A phenylalanine on a helix rich in charged side chains anchors the site on our target, a dienelactone hydrolase domain-containing protein. Facing it is a helical minibinder of 64 residues.

Target sequence: MATVIFFHSVYGLRSLEHEAVERVQAAGHKAFAPDLYDGLIARSIEEGFEFKDEIGWPTICERAEWALAGLPAATVLAGFSMGAAVAASLWPKREKTAGVLFLHGIAAIADNARKGLPLQLHLADPDPFEPEEDVATWRQATARSGTAAEIFRYPGGGHLYTDASLPDYDAKAADLTWKRVIGFLDAIDTRT

Starting binder: MTREELKKATAKEIIAMIRELEAAGPSPKIDRQIRILEPLLQHKSMKEHSPEFVERIVAEIEAE

Structure prediction before any mutation:
Amino acid sequence: MATVIFFHSVYGLRSLEHEAVERVQAAGHKAFAPDLYDGLIARSIEEGFEFKDEIGWPTICERAEWALAGLPAATVLAGFSMGAAVAASLWPKREKTAGVLFLHGIAAIADNARKGLPLQLHLADPDPFEPEEDVATWRQATARSGTAAEIFRYPGGGHLYTDASLPDYDAKAADLTWKRVIGFLDAIDTRT
Amino acid sequence: MTREELKKATAKEIIAMIRELEAAGPSPKIDRQIRILEPLLQHKSMKEHSPEFVERIVAEIEAE
């Protein structure tokens, strides 16, 4: 049994994250999705970034750190877009994490990343929020760190293609993403 | 908006631009303009507020 924490996008904690938790738990793992926005739900990307600014990035990260404090040291860090940056900000303090999942966004590879640590990146193809040059730079960073990164690209939807409440949504890409995420967690479970 | 104005714009200025466009439409043209500005908003906001990420990018540049 693996444990995973999902950090939400600038939209706040919505049905996407609750459904992610349900899928992972139905697969025999533990999952958590904390509310980093204190109940605020954005109706647009610009409102989401306004909430981020009003709350403050240090407060968002502090809330995420508090949510992690009661979880196993090996908890997998996962994030949706902005949430990937939240995961990356906490990763240096979570040296024993069993893996990191980047959904809809790239973010920093921790300087103290364990060699062979499993990573997955899931991006739309194309993703206007993540230029190909930045993805290539991220791949080079994973190679330098010695992490075991997989990169998956999905046509058919927009930036947040797993989110059924948005026009970005693509059911085929979303289903395949979740199958691969669950396979990632299954592999971590058998390794330990 | 000019290329130079977009390069110098803060995240808050981009939010204001998007809101002005929303007030003018909707239309297919306005929707496309908003979709171009949304990735720029993310870049400006996340880069500004992620000091560990910024330090890493600067370090990678300096190593070259």

Every structure and change in binding here is computed, and none has been checked by experiment. Swapped residues always belong to the binder, and the partners they touch to the target.

## Mutant 1: Ser45 and Glu60

Ser45, in helix 3, rests against the target's Phe49 and hydrogen-bonds to Lys52. Glu60, in helix 4, forms a salt bridge with Arg144. Does swapping Ser45 to Asp and Glu60 to Tyr raise binding?

Prediction: No, it lowers it sharply. No reliable bound structure emerges, so we cannot tell which swap is responsible.

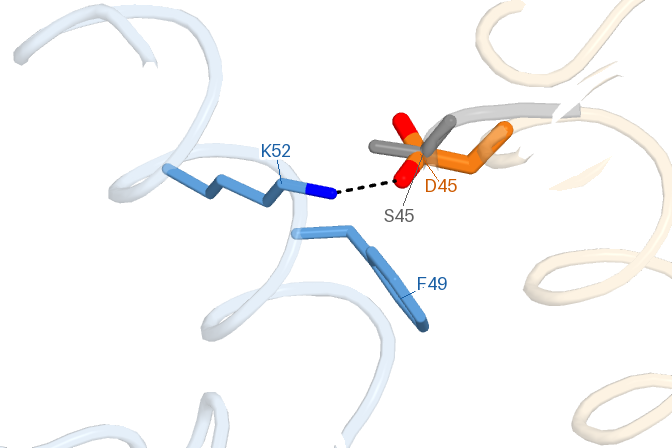
Ser45 to Asp beside Phe49 and Lys52, with the old side chain gray, the new one orange and target residues blue. These views use one predicted model apiece and draw its polar contacts as dashes; the text counts only contacts that most of the models share.

## Mutant 2: Pro39

Pro39, in helix 3, lies against the target's loop residues Pro128 and Phe129. Which binds more strongly, Pro39 to Ile or the starting design?

Prediction: The starting design, by far. The mutant cannot be placed with confidence, leaving no contacts to explain why.

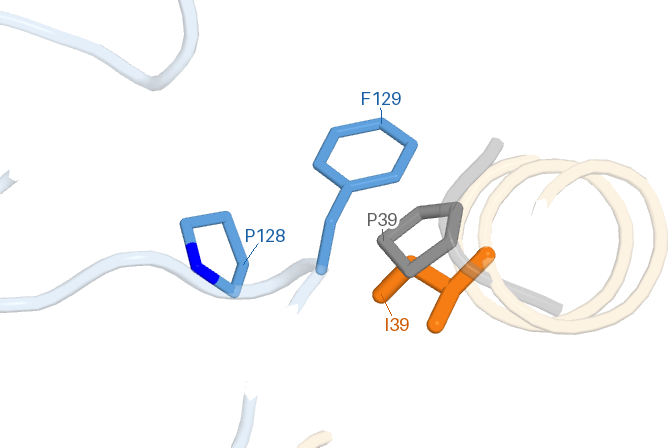
Pro39 to Ile beside the target's Pro128 and Phe129.

## Mutant 3: Met46

Met46, in helix 3, nestles among the target's Phe49, Lys52, Trp57 and Met82. What happens to binding with Met46 to Val?

Prediction: It gets much weaker, and the binder's placement becomes uncertain. Short, branched valine probably cannot fill the space that methionine reaches.

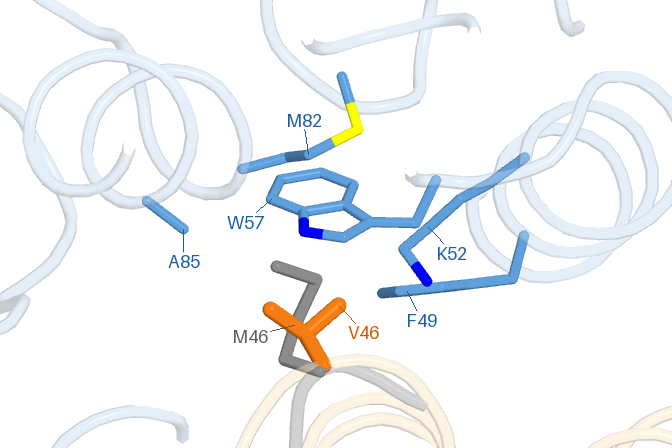
Met46 to Val among the target's Phe49, Lys52, Trp57 and Met82.

## Mutant 4: Gln42

Gln42, in helix 3, touches the target's Phe49 and Phe129 and hydrogen-bonds to Ser81. Would Gln42 to Tyr make binding worse or better?

Prediction: Better, and we carry it forward. Tyrosine keeps both phenylalanine contacts and hydrogen-bonds to Glu130 instead, while the binder's His43 gains a hydrogen bond to the Phe129 backbone. A ring with a polar tip seems to suit aromatic neighbors bordered by an acid.

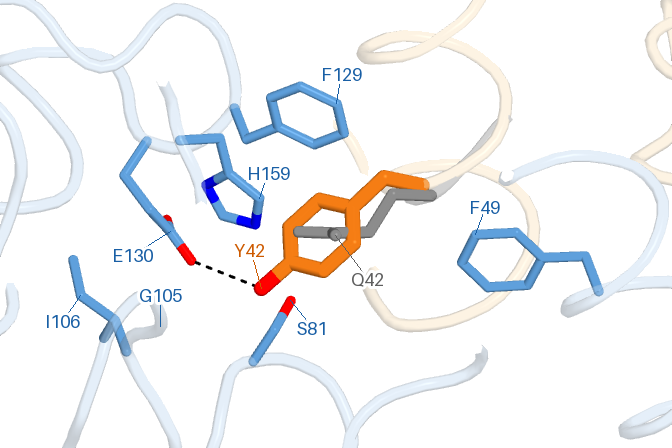
Gln42 to Tyr among the target's Phe49, Ser81, Phe129 and Glu130.

## Mutant 5: Glu22, Leu41 and Ser50

Glu22, in helix 2, sits near the target's like-charged Glu46. Leu41, in helix 3, contacts Glu46 and Phe49, and the loop residue Ser50 grazes Glu133. Do Glu22 to Ser, Leu41 to Tyr and Ser50 to His together raise binding?

Prediction: No, it falls steeply, with no dependable model of the complex. Tyrosine may crowd leucine's space, but the swaps cannot be separated.

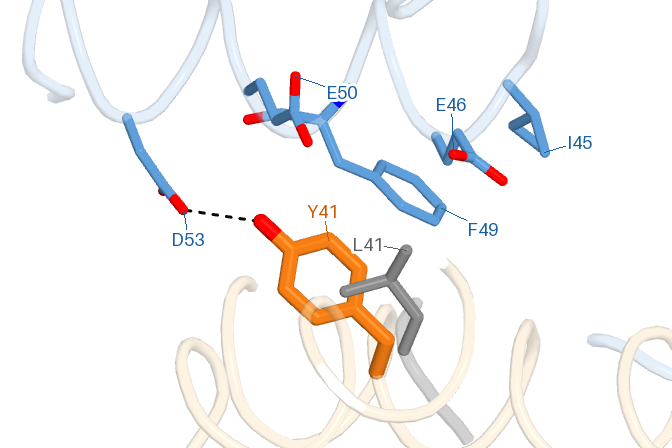
Leu41 to Tyr near the target's Ile45, Glu46 and Phe49.

## Mutant 6: Glu38, Tyr42 and Lys47

Glu38, in helix 3, touches the target's Ile45 near Glu46. Tyr42 and the loop residue Lys47 both engage Glu130. Which binds more strongly, the best design so far or a mutant with Glu38 to Trp, Tyr42 to Met and Lys47 to Ile?

Prediction: The best design so far, by a wide margin. The mutant's position is unclear. Neither methionine nor isoleucine can replace the polar bonds to Glu130, which may contribute.

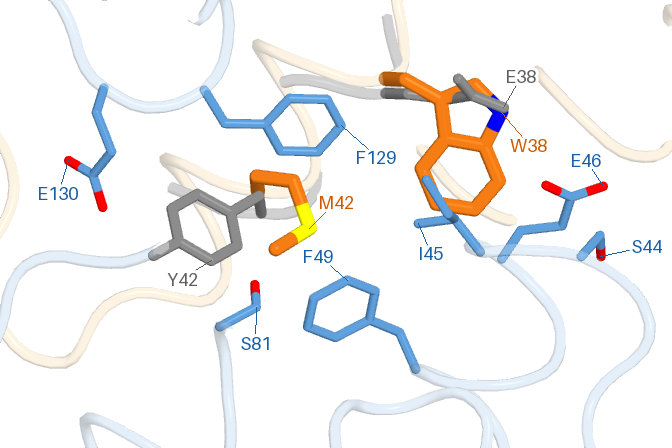
Tyr42 to Met and Glu38 to Trp, overlaid on the earlier design's pose, near the target's Ile45, Phe49, Phe129 and Glu130.

## Mutant 7: His43 and Ile61

His43, in helix 3, hydrogen-bonds to the target's Phe129 backbone and touches Pro131. Ile61, in helix 4, has no lasting partner. What happens with His43 to Phe and Ile61 to Val?

Prediction: Binding weakens greatly. The new ring still touches Pro131 but loses the hydrogen bond, and the binder's Tyr42 stops packing against Glu130. Val61 stays out of contact, making the missing bond the likelier cause.

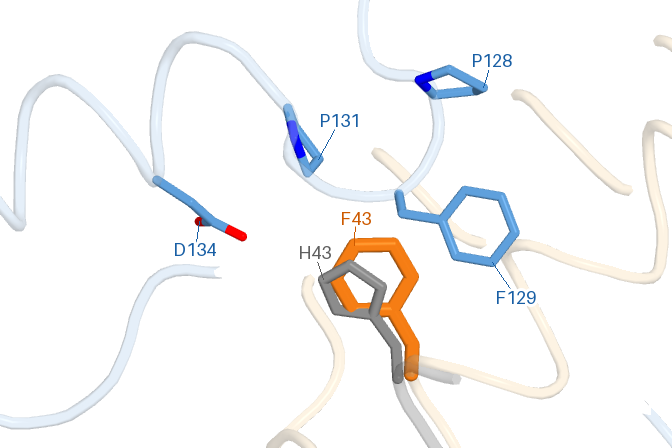
His43 to Phe beside the target's Phe129 and Pro131.

## Mutant 8: Lys12

Lys12, in helix 2, only brushes the target's Asp53. Would Lys12 to Arg make binding worse or better?

Prediction: Neither, so lysine stays. Arginine forms a salt bridge with Asp53, but the cost of shedding water and fixing a flexible side chain may cancel the gain.

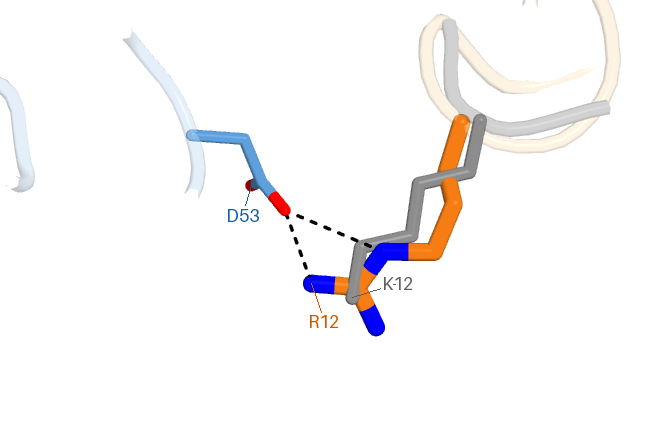
Lys12 to Arg beside the target's Asp53.

## Mutant 9: Ile15 and Glu22

Ile15, in helix 2, leans on the target's Glu46, Phe49 and Glu50, and Glu22 still faces Glu46. Does swapping Ile15 to Tyr and Glu22 to Asp raise binding?

Prediction: No, it lowers it. Tyr15 keeps those partners and adds a hydrogen bond to Asp53, while Asp22 makes no steady contact. These contacts do not account for the loss.

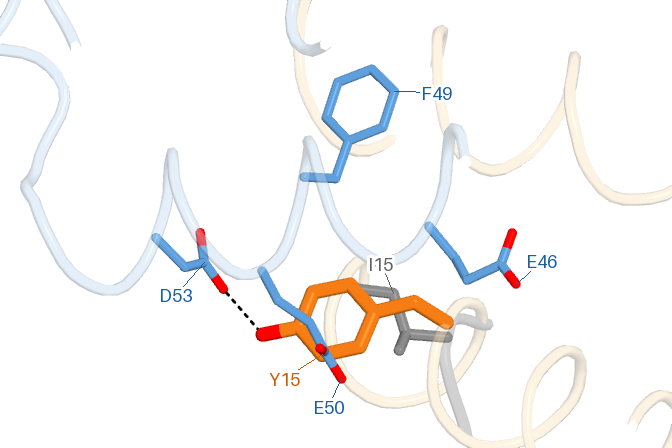
Ile15 to Tyr against the target's Glu46, Phe49, Glu50 and Asp53.

## Mutant 10: Tyr42 and Lys47

Tyr42 holds the target's Glu130 by a hydrogen bond, and Lys47 by a salt bridge. How does Tyr42 to His with Lys47 to Asn rank against the best design so far?

Prediction: The mutant binds less strongly. His42 still meets Phe49 and Phe129, but neither shorter side chain engages Glu130, which probably explains the decline.

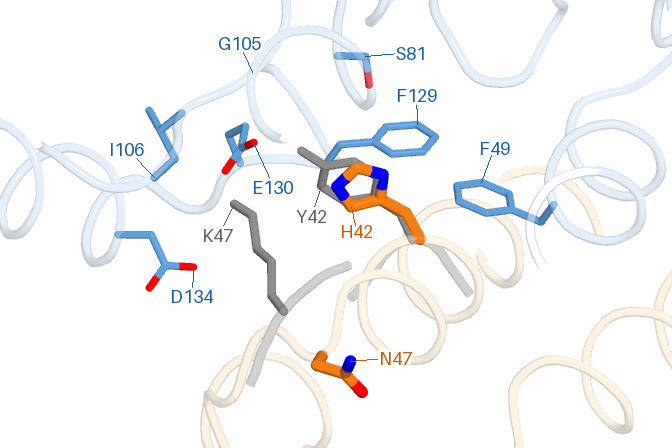
Tyr42 to His and Lys47 to Asn near the target's Phe49, Phe129 and Glu130.

## Mutant 11: Glu22 and Lys44

Glu22 remains close to the target's Glu46, while Lys44, in helix 3, has no regular partner. What happens with Glu22 to Lys and Lys44 to Val?

Prediction: Binding improves, and we keep both swaps. Lys22 forms a salt bridge with Glu46, and Val44 finds no partner. Turning repulsion into attraction is the likely reason, though that swap is not tested alone.

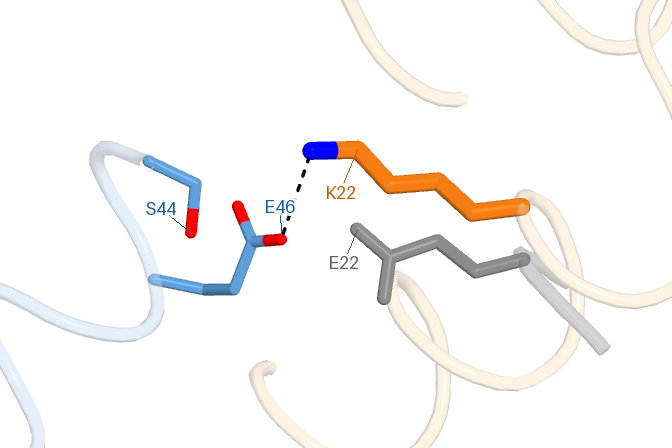
Glu22 to Lys beside the target's Ser44 and Glu46.

## Mutant 12: Pro39, Met46 and Phe53

Pro39 meets the target's Pro128 and Phe129, Met46 sits by Phe49 and Met82, and Phe53, in helix 4, touches Pro131. Would Pro39 to Leu, Met46 to Arg and Phe53 to His make binding worse or better?

Prediction: Worse. Leu39 and His53 keep the old partners, but Arg46 abandons methionine's packing to pair with Glu130, and the binder's Lys47 loses its salt bridges to Glu130 and Asp134. Arginine may be displacing a useful neighbor.

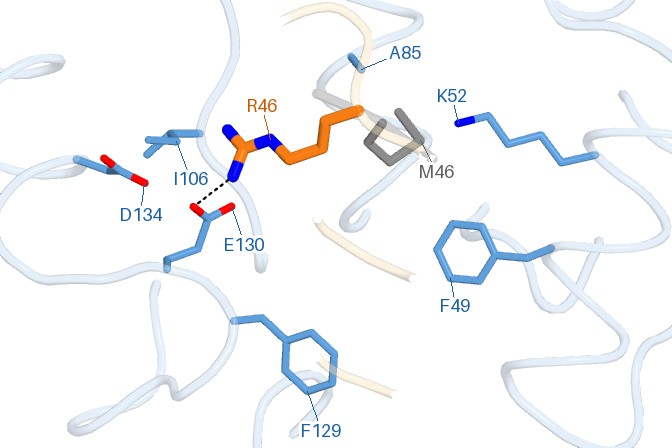
Met46 to Arg among the target's Phe49, Lys52, Glu130 and Asp134.

## Mutant 13: Ile15, Arg19 and Tyr42

Ile15 and Tyr42 both touch the target's Phe49, and Arg19, in helix 2, pairs with Glu50. Do Ile15 to Val, Arg19 to Lys and Tyr42 to Ile raise binding?

Prediction: No, it drops a long way. Lys19 preserves the salt bridge, but Val15 loses Phe49, Ile42 loses Glu130, and the binder's His43 loses its bond to the Phe129 backbone. These losses plausibly add up.

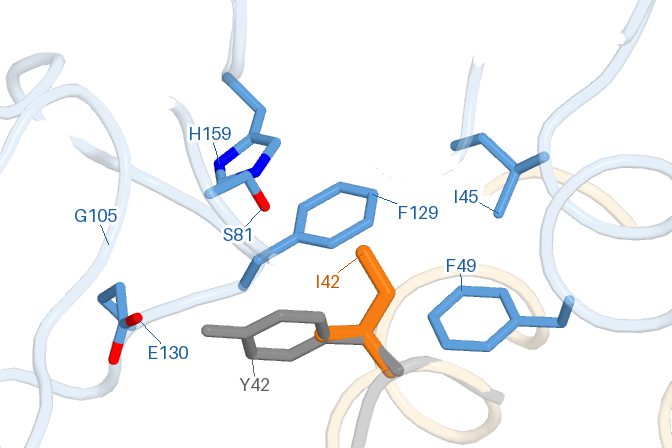
Tyr42 to Ile among the target's Phe49, Phe129 and Glu130.

## Mutant 14: Ile15 and Tyr42

Again Ile15 contacts the target's Phe49, and Tyr42 spans Phe49, Phe129 and Glu130. Which binds more strongly, Ile15 to Leu with Tyr42 to Ala, or the best design so far?

Prediction: The best design so far is much stronger. Leu15 loses Phe49, suggesting that shape matters as well as size. Ala42 touches both phenylalanines but misses Glu130. Either loss could contribute.

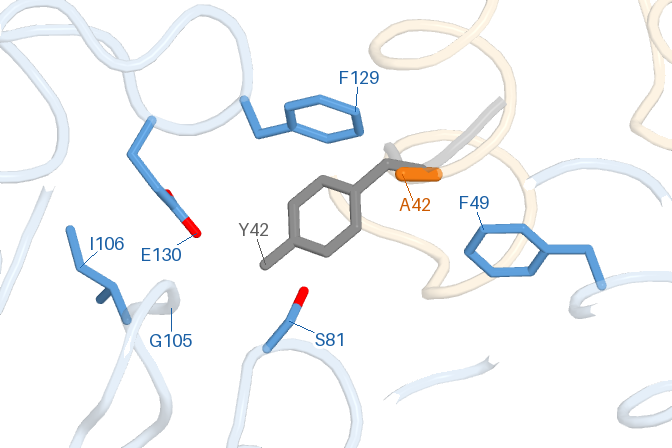
Tyr42 to Ala among the target's Phe49, Phe129 and Glu130.

## Mutant 15: Pro39, Phe53 and Ile61

Pro39 rests on the target's Pro128 and Phe129, Phe53 on Pro131, and Ile61 lacks a steady partner. What happens with Pro39 to Ile, Phe53 to Arg and Ile61 to Val?

Prediction: Binding improves, and all three swaps stay. Ile39 keeps proline's partners, Val61 has none, and Arg53 forms salt bridges with Glu133 and Asp134. Elsewhere in the binder, Tyr42 gains His159 and Lys47 packs against Glu130, while Met46 loses Trp57. The new salt bridges are a plausible cause, since Pro39 to Ile alone fares badly in the starting design, but no mutant isolates them.

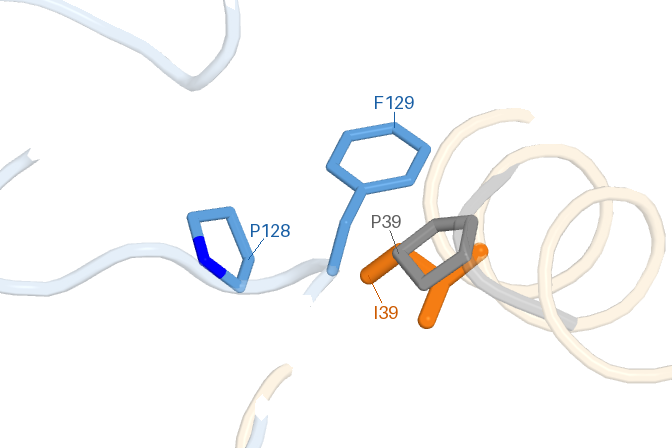
Pro39 to Ile against the target's Pro128 and Phe129.

## What does this target want?

Mutant 15 is the best design overall, predicted to bind far more strongly than the start, with a confidently modelled interface. It carries Glu22 to Lys, Pro39 to Ile, Gln42 to Tyr, Lys44 to Val, Phe53 to Arg and Ile61 to Val.

Final binder: MTREELKKATAKEIIAMIRELKAAGPSPKIDRQIRILEILLYHVSMKEHSPERVERIVAEVEAE

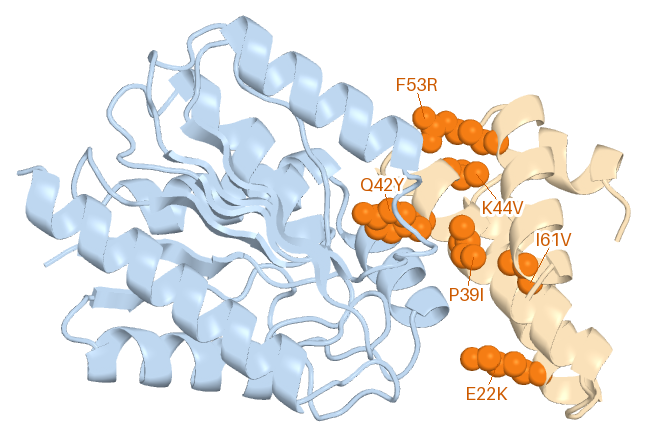
The final complex, with the target pale blue, the binder pale orange and side chains that differ from the start as orange spheres.

The predictions favor surrounding the target's Phe49 with the binder's hydrophobic Ile15, Leu41 and Met46 and its small Ser45. They also favor rings that can hydrogen-bond: the binder's Tyr42 to the target's Glu130, and His43 to the Phe129 backbone.

Around this core, they favor positive binder residues facing the target's acids: Arg19 at Glu50, Lys22 at Glu46, Lys47 at Glu130 and Asp134, and Arg53 at Glu133 and Asp134. An extra salt bridge to Asp53, however, brings no predicted gain. The changes to avoid, by these predictions, are shortening or charging Met46, giving up contact with the target's Phe49, and removing the polar bonds made by binder positions 42, 43 and 47.